# A helical minibinder on ribosomal protein bS16

The surface that the binder covered on bS16, a small ribosomal subunit protein from Pseudomonadota, was assembled from strands, loops and a helix. Leucine, tyrosine and proline side chains lay there among numerous arginines.

Target sequence: MVVIRLARGGARNRPFYNVVVADSRRARDGKFIERVGFYNPLARGNAESLRILPERIAYWRGQGAKLSDTVIRLLKQQGSKQGANTATTEGAGSATV

Starting binder, 83 residues: SEEEAEEAFRQWEEQVLYYYDEYRRVEREEGEEKAERLRRYIVLFLDKIDRLLDEGRYERAFRLLAIAEQGSPEEGLERALRQ

Here is the predicted structure of the unmutated complex.
Amino acid sequence: MVVIRLARGGARNRPFYNVVVADSRRARDGKFIERVGFYNPLARGNAESLRILPERIAYWRGQGAKLSDTVIRLLKQQGSKQGANTATTEGAGSATV
Amino acid sequence: SEEEAEEAFRQWEEQVLYYYDEYRRVEREEGEEKAERLRRYIVLFLDKIDRLLDEGRYERAFRLLAIAEQGSPEEGLERALRQ
């Protein structure tokens, strides 16, 4: 089963979270199919705290991926603050592993 | 076991968002100094949980998560970090 969930990134004492597409039956901690965004809860004013690529989410949902409740909540937070995905980045975050 | 790992990761994921939402509330309502102290507790606690998950110590991770959920977030995290 394919899921979209958080994975721990960053360093000790500097939490950073990747939003990843992964097989739920494989080990969580390293292997994923695609990184579709990030959540940096410690970001301050100038730095982005949350970026999830809506086009990649829609694609994987169309393929039957299940989103974790946390990712769903993060998407709602992003939608209410930005409202538009005007800066779609080529390569969708994980075009180059 | 795999079932314990999946449940632990699910709980961890929910707690990440819960605590950082609380951090932002404290920052807005109680001031940056109090928010910074809470942030340090959150980071230390979640780093500790992450180490336990990496070591496969899921029962201890569940106990700390349960202790941290008791009372207010600040009180729970402080109590859990004393373990």

The binder's first helix ran across target Leu6 and Tyr17 on the strands and Thr70, Arg73 and Leu74 on the helix. Its second helix lay against target Arg8, Asn13 and Pro15. Each trial mutated the working design, the best one up to that point. All structures and changes in binding described here were predicted, not measured.

## The second helix and target Arg8

The first trial examined D50L, and the prediction was enhanced binding. Binder Asp50 had both packed against target Arg8 and formed a salt bridge with it, and leucine kept only the packing. Arginine's hydrocarbon stem may suit a nonpolar neighbour, although contacts also moved elsewhere: binder Tyr23 gained target Leu42, for example, while binder Trp12 lost target Leu6 and Arg28. D50L was carried forward.

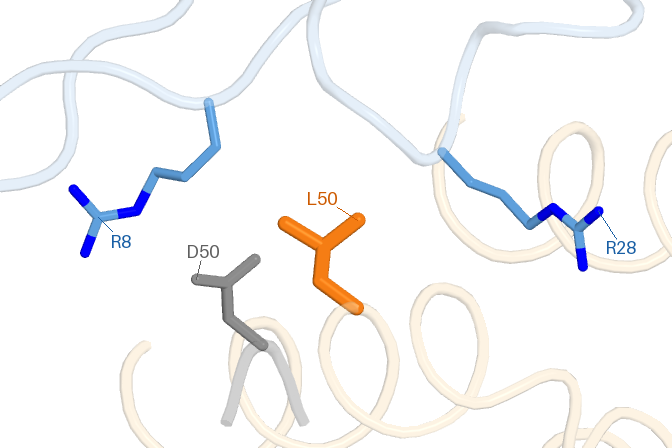
D50L beside target Arg8 and Arg28, with the old side chain in gray, the new one in orange and target residues in blue. The close-ups each come from a single predicted structure, whose polar contacts are dashed; a bond that most other predictions lack is treated as absent in the text.

## Across the target's strands and helix

With E13D/V43L/L53T in place, the binder was predicted to bind far worse, and could not be placed reliably on the target. Binder Glu13 had hydrogen-bonded to target Ser68 and the Leu6 backbone, binder Val43 had rested on target Pro15, and binder Leu53 had lacked a steady partner. Aspartate may be too short for those hydrogen bonds, but the trial did not isolate it.

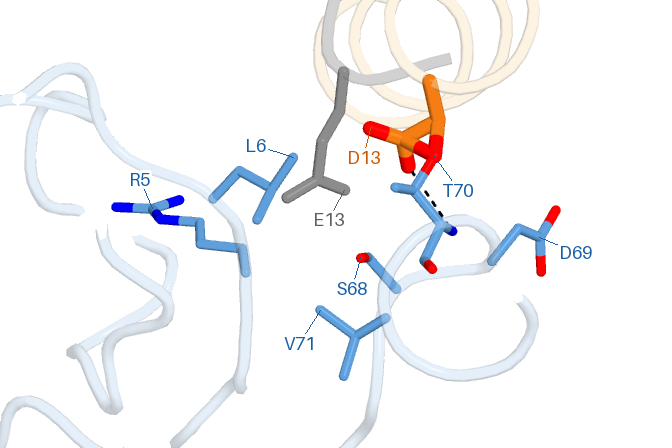
E13D with target Arg5, Leu6, Ser68 and Thr70.

L17E made the binder far looser than the working design in the prediction. Binder Leu17 had nestled among target Tyr39, Thr70, Arg73 and Leu74, whereas the glutamate paired with target Arg44 in a different binding arrangement. The largely nonpolar patch probably could not accommodate a charge, even with an arginine nearby.

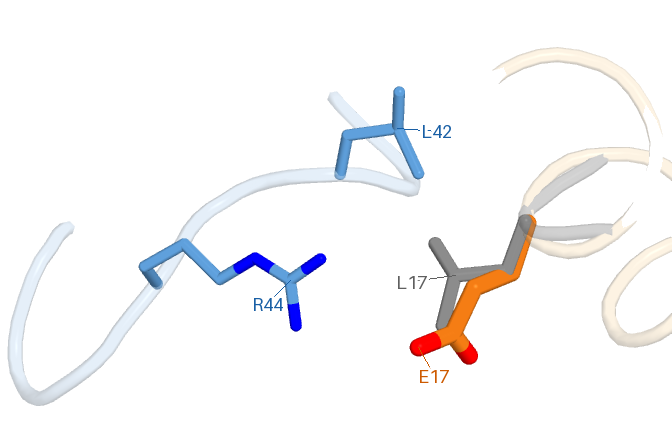
L17E with target Leu42 and Arg44, the old binder laid onto the new pose.

W12F, applied to the working design, yielded a far looser predicted binder with no dependable placement. Binder Trp12 had leaned on target Tyr17. That contact alone hardly explained so large a loss, though the broad indole may have supplied packing that a smaller ring could not.

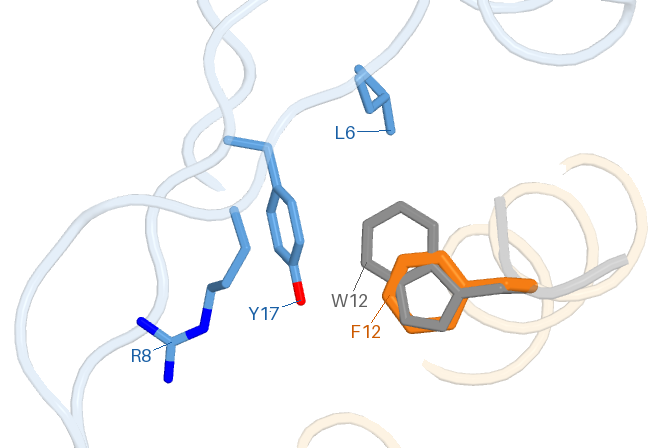
W12F with target Leu6, Arg8 and Tyr17, the variant laid onto the earlier pose.

Carrying E14Q, the binder was expected to be about as strong as the working design. Binder residue 14 hydrogen-bonded to target Thr70 through its backbone both before and after, which probably explained the tolerance. A new hydrogen bond from binder Arg24 to target Tyr39 brought no evident benefit, and the mutation was not kept.

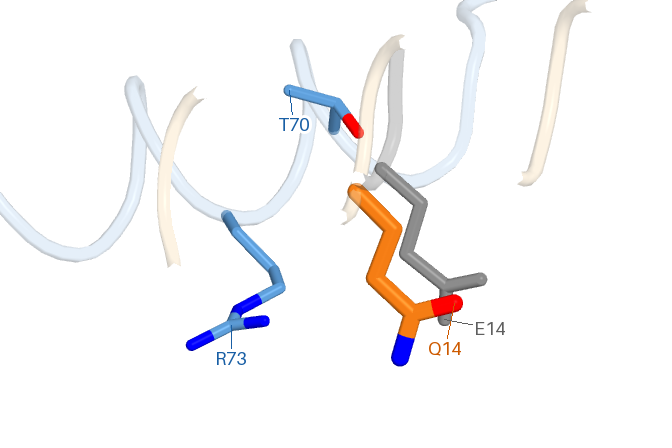
E14Q with target Thr70 and Arg73.

For V16A/R39H/V43Y, the prediction was greatly reduced binding, and no reliable complex emerged. Binder Val16 had packed against target Leu6, Tyr17 and Tyr39, and binder Val43 against target Pro15. Binder Arg39, though close to the like charge of target Arg14, had touched target Leu42 and hydrogen-bonded to the Asn13 backbone. Lost packing, a lost hydrogen bond or crowding by tyrosine could each have contributed.

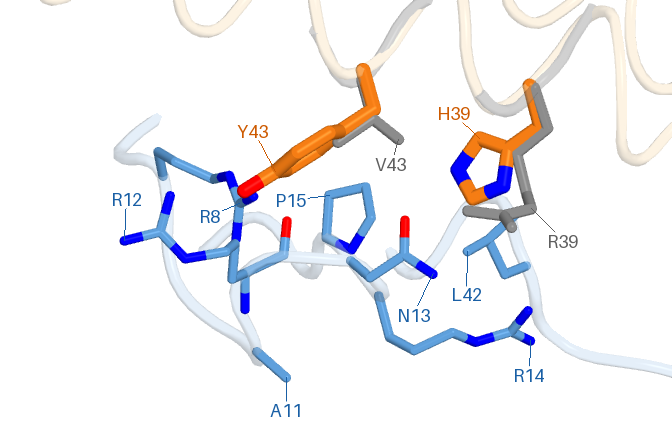
V43Y and R39H with target Asn13, Arg14, Pro15 and Leu42.

## Acidic side chains of the first helix

With E13V in place, modelled binding was far worse. The binder lay differently, and its Val13 only grazed target Tyr39. Valine has no side-chain oxygen to accept the hydrogen bonds from target Leu6 and Ser68, which suggested that these bonds had helped position the helix.

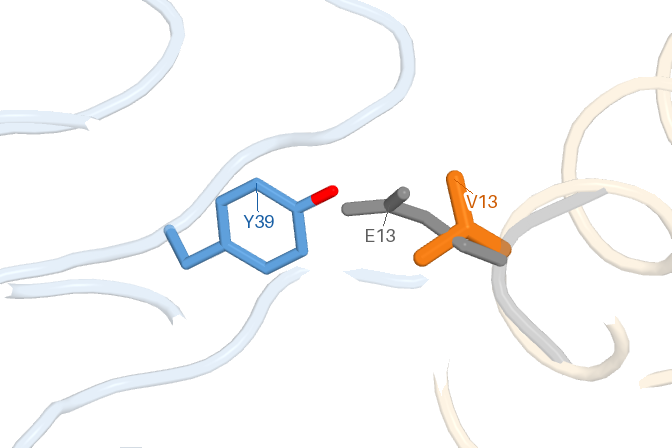
E13V with target Tyr39, the old binder laid onto the new pose.

E6D left predicted binding neither appreciably tighter nor looser. Binder Glu6 had made no persistent contact, while the aspartate formed a salt bridge with target Arg28. An ion pair at the rim may gain little because water competes for both charges. The mutation was set aside.

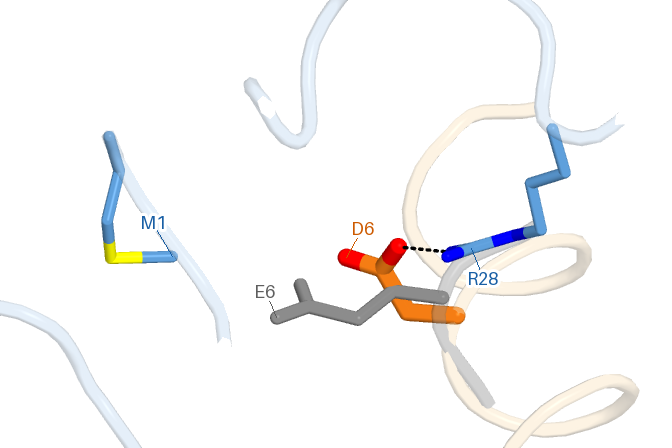
E6D with target Met1 and Arg28.

Applying E13K yielded a binder computed to be far looser. In place of glutamate's bonds to target Leu6 and Ser68, the lysine met target Tyr39 and hydrogen-bonded to Gln77 in a rearranged complex. Lysine is long, but as a positively charged hydrogen-bond donor it was probably ill suited to an acceptor's site beside target Arg5.

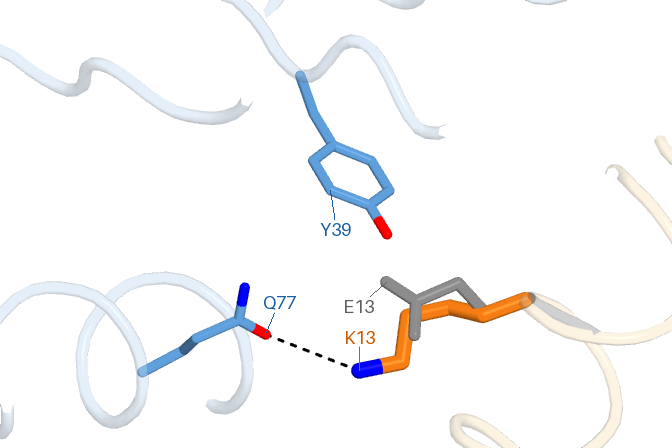
E13K with target Tyr39 and Gln77, the old binder laid onto the new pose.

## Around target Tyr17, Tyr39 and Pro41

Carrying V16A/D54R/Y58F, the binder was predicted to be far weaker, with its position unresolved. Binder Asp54 and Tyr58 had not steadily engaged the target, so suspicion fell on the trimming of binder Val16, which had covered target Leu6, Tyr17 and Tyr39. Both variants containing V16A fared badly, but neither isolated it, and an added arginine might also have been unwelcome near this basic surface.

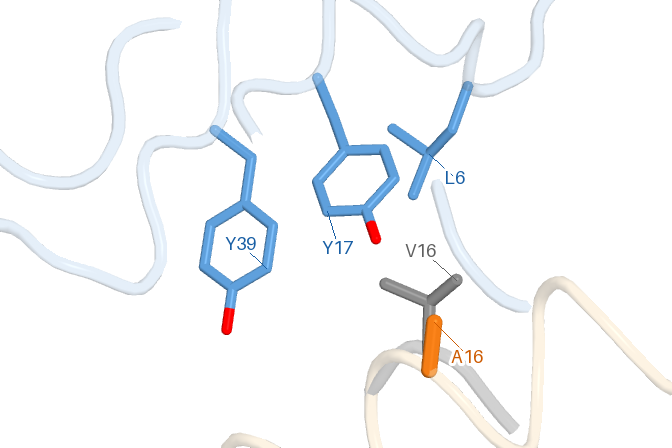
V16A with target Leu6, Tyr17 and Tyr39.

The next trial examined F9Y/V16I/Y20F, and the prediction was enhanced binding. Binder residue 9 moved from target Arg5 to Arg28. Binder Ile16 kept target Tyr17 and Tyr39 but not Leu6, and binder Phe20 kept target Pro41 and Leu42 but not Tyr17. Elsewhere, binder Arg24 hydrogen-bonded to target Tyr39, and binder Val43 reached target Asn13.

A slightly larger aliphatic group and a ring without a hydroxyl may have fitted the nonpolar surface better, but the contacts singled out no cause. All three mutations joined D50L in the working design.

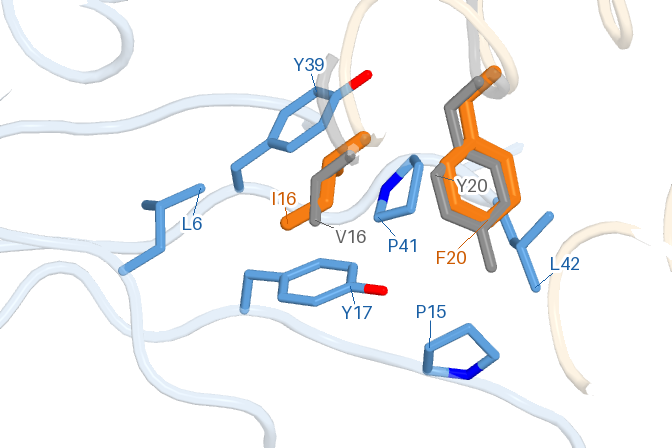
Y20F and V16I with target Leu6, Tyr17, Tyr39, Pro41 and Leu42.

## The flanking loops and arginines

With R24N/E32N/L50Q in place, the binder was expected to bind worse. Binder Arg24 had hydrogen-bonded to target Tyr39 and the Pro41 backbone, whereas the shorter asparagine merely brushed Pro41. Binder Gln50 scarcely reached target Arg8, where leucine had packed. Binder residue 32, previously without a steady partner, skimmed target Arg44, which also gained a salt bridge to binder Glu36. The losses at binder position 24, 50 or both probably outweighed these additions.

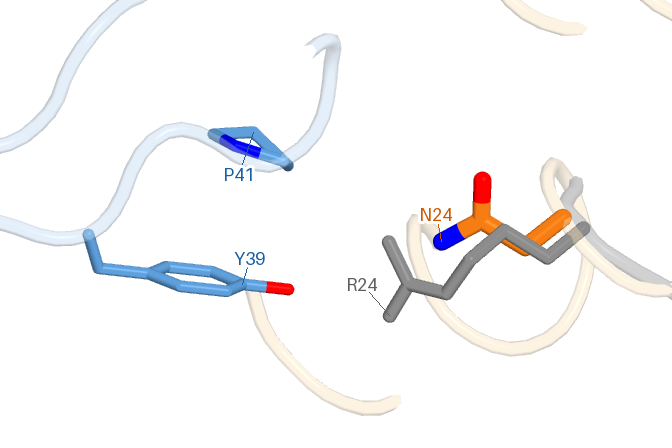
R24N with target Tyr39 and Pro41.

Y9E/E14Q/V43E made the modelled binder far looser than the working design. Binder residue 9 traded packing on target Arg28 for a salt bridge with Arg5. Binder residue 14 lost its backbone bond to target Thr70 and the salt bridge it had by then acquired with Arg73, retaining only glancing contacts. Binder Glu43 kept target Pro15 but lost Asn13. Binder Phe20 also left target Leu42. A new charge pair evidently did not compensate, although the three effects could not be separated.

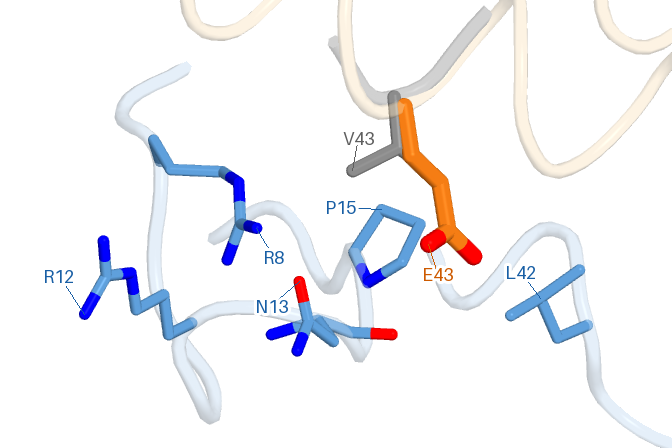
V43E with target Arg8, Arg12, Asn13, Pro15 and Leu42.

## The middle of the first helix

E13F/L17Q/E32D, applied to the working design, yielded far looser predicted binding and no trustworthy placement. Phenylalanine could not reproduce binder Glu13's hydrogen bonds to target Leu6 and Ser68, and glutamine put a polar amide where binder Leu17 had met target Tyr39 and Leu74. Given the earlier single mutations, either seemed a likelier cause than shortening binder Glu32, which had no stable contact.

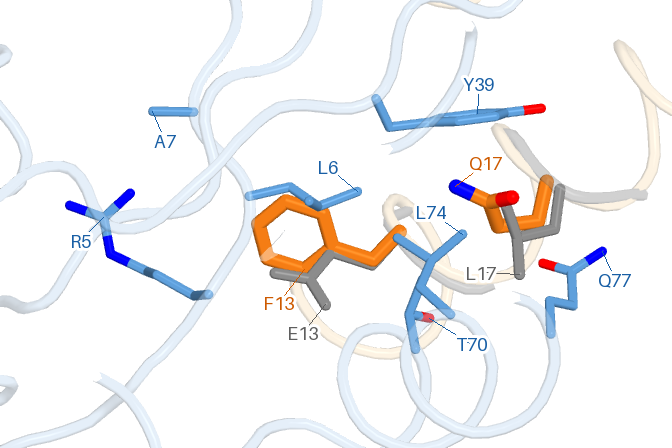
E13F and L17Q with target Leu6, Tyr39, Thr70 and Leu74, the variant laid onto the earlier pose.

Carrying E14Y/I16F/V43M, the binder was computed to be far weaker, again without a well-defined complex. Tyrosine removed the charge that had paired binder Glu14 with target Arg73. Larger side chains replaced binder Ile16, against target Tyr17 and Tyr39, and binder Val43, against target Asn13 and Pro15. Crowding was a plausible but unproven explanation.

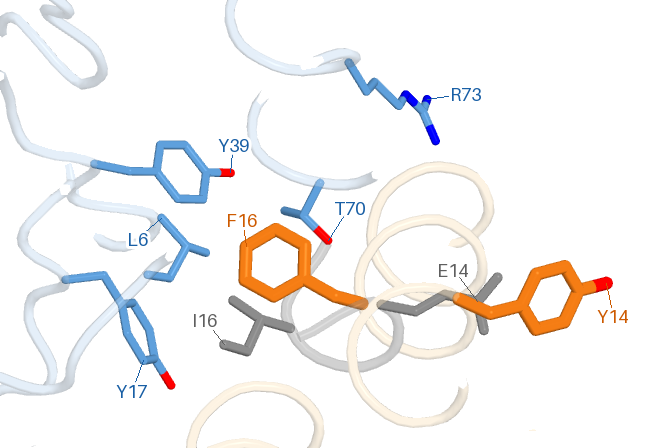
I16F and E14Y with target Leu6, Tyr17, Tyr39, Thr70 and Arg73.

For Y9D/I16W/F20Y, the prediction was greatly reduced binding in a shifted pose. Binder Trp16 left target Tyr17 and spread over Leu6, Tyr39, Thr70 and Leu74, while binder Tyr20 moved from target Pro41 and Leu42 to Arg73 and Gln77. Binder Asp9 formed a salt bridge with target Arg28 in place of packing, but binder Glu13 exchanged its bonds to target Leu6 and Ser68 for bonds to Thr70. The bulky indole may have pushed the helix out of register, though it was not tested alone.

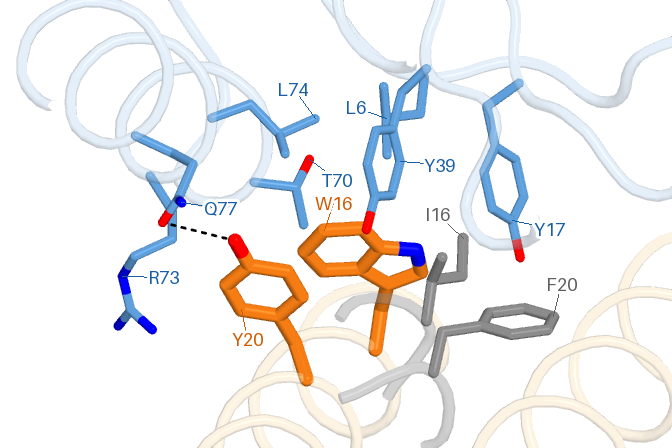
I16W and F20Y with target Leu6, Tyr17, Tyr39, Thr70, Arg73, Leu74 and Gln77.

## The interface as a whole

The best design carried F9Y/V16I/Y20F/D50L. Its interface was modelled with confidence, and it was predicted to bind far better than the starting binder.

Final sequence: SEEEAEEAYRQWEEQILYYFDEYRRVEREEGEEKAERLRRYIVLFLDKILRLLDEGRYERAFRLLAIAEQGSPEEGLERALRQ

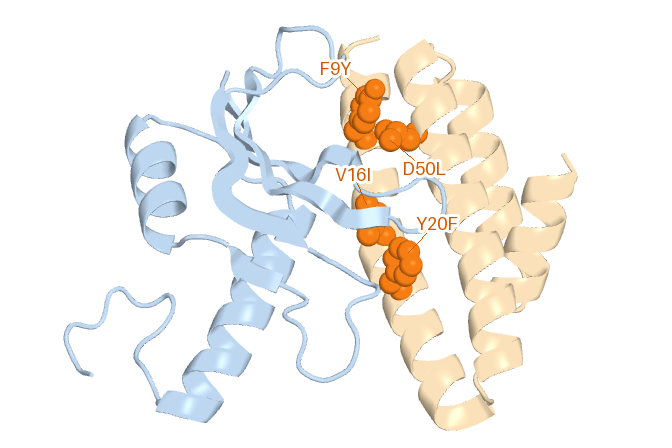
The final complex, with the target in pale blue, the binder in pale orange and side chains that differ from the start as orange spheres.

The predictions favored a first helix that combined a polar anchor with closely fitted nonpolar side chains. Single mutations gave the clearest support to three binder residues: Glu13, hydrogen-bonded to target Ser68 and the Leu6 backbone; Trp12, against target Tyr17; and Leu17, between target Tyr39 and the target helix. On the binder's second helix, leucine was preferred to aspartate at position 50, beside target Arg8.

Combined mutations gave less direct support to binder Tyr9 on target Arg28, a medium-sized branched residue at binder position 16, binder Phe20 and Arg24 near target Pro41, and a compact binder Val43 on target Pro15.

The predictions argued against replacing the binder's Glu13, shrinking its Trp12 or charging its position 17 and, less certainly, against alanine or an aromatic ring at its position 16. Although the target was rich in arginine, no variant whose new acidic side chain formed a salt bridge improved predicted binding.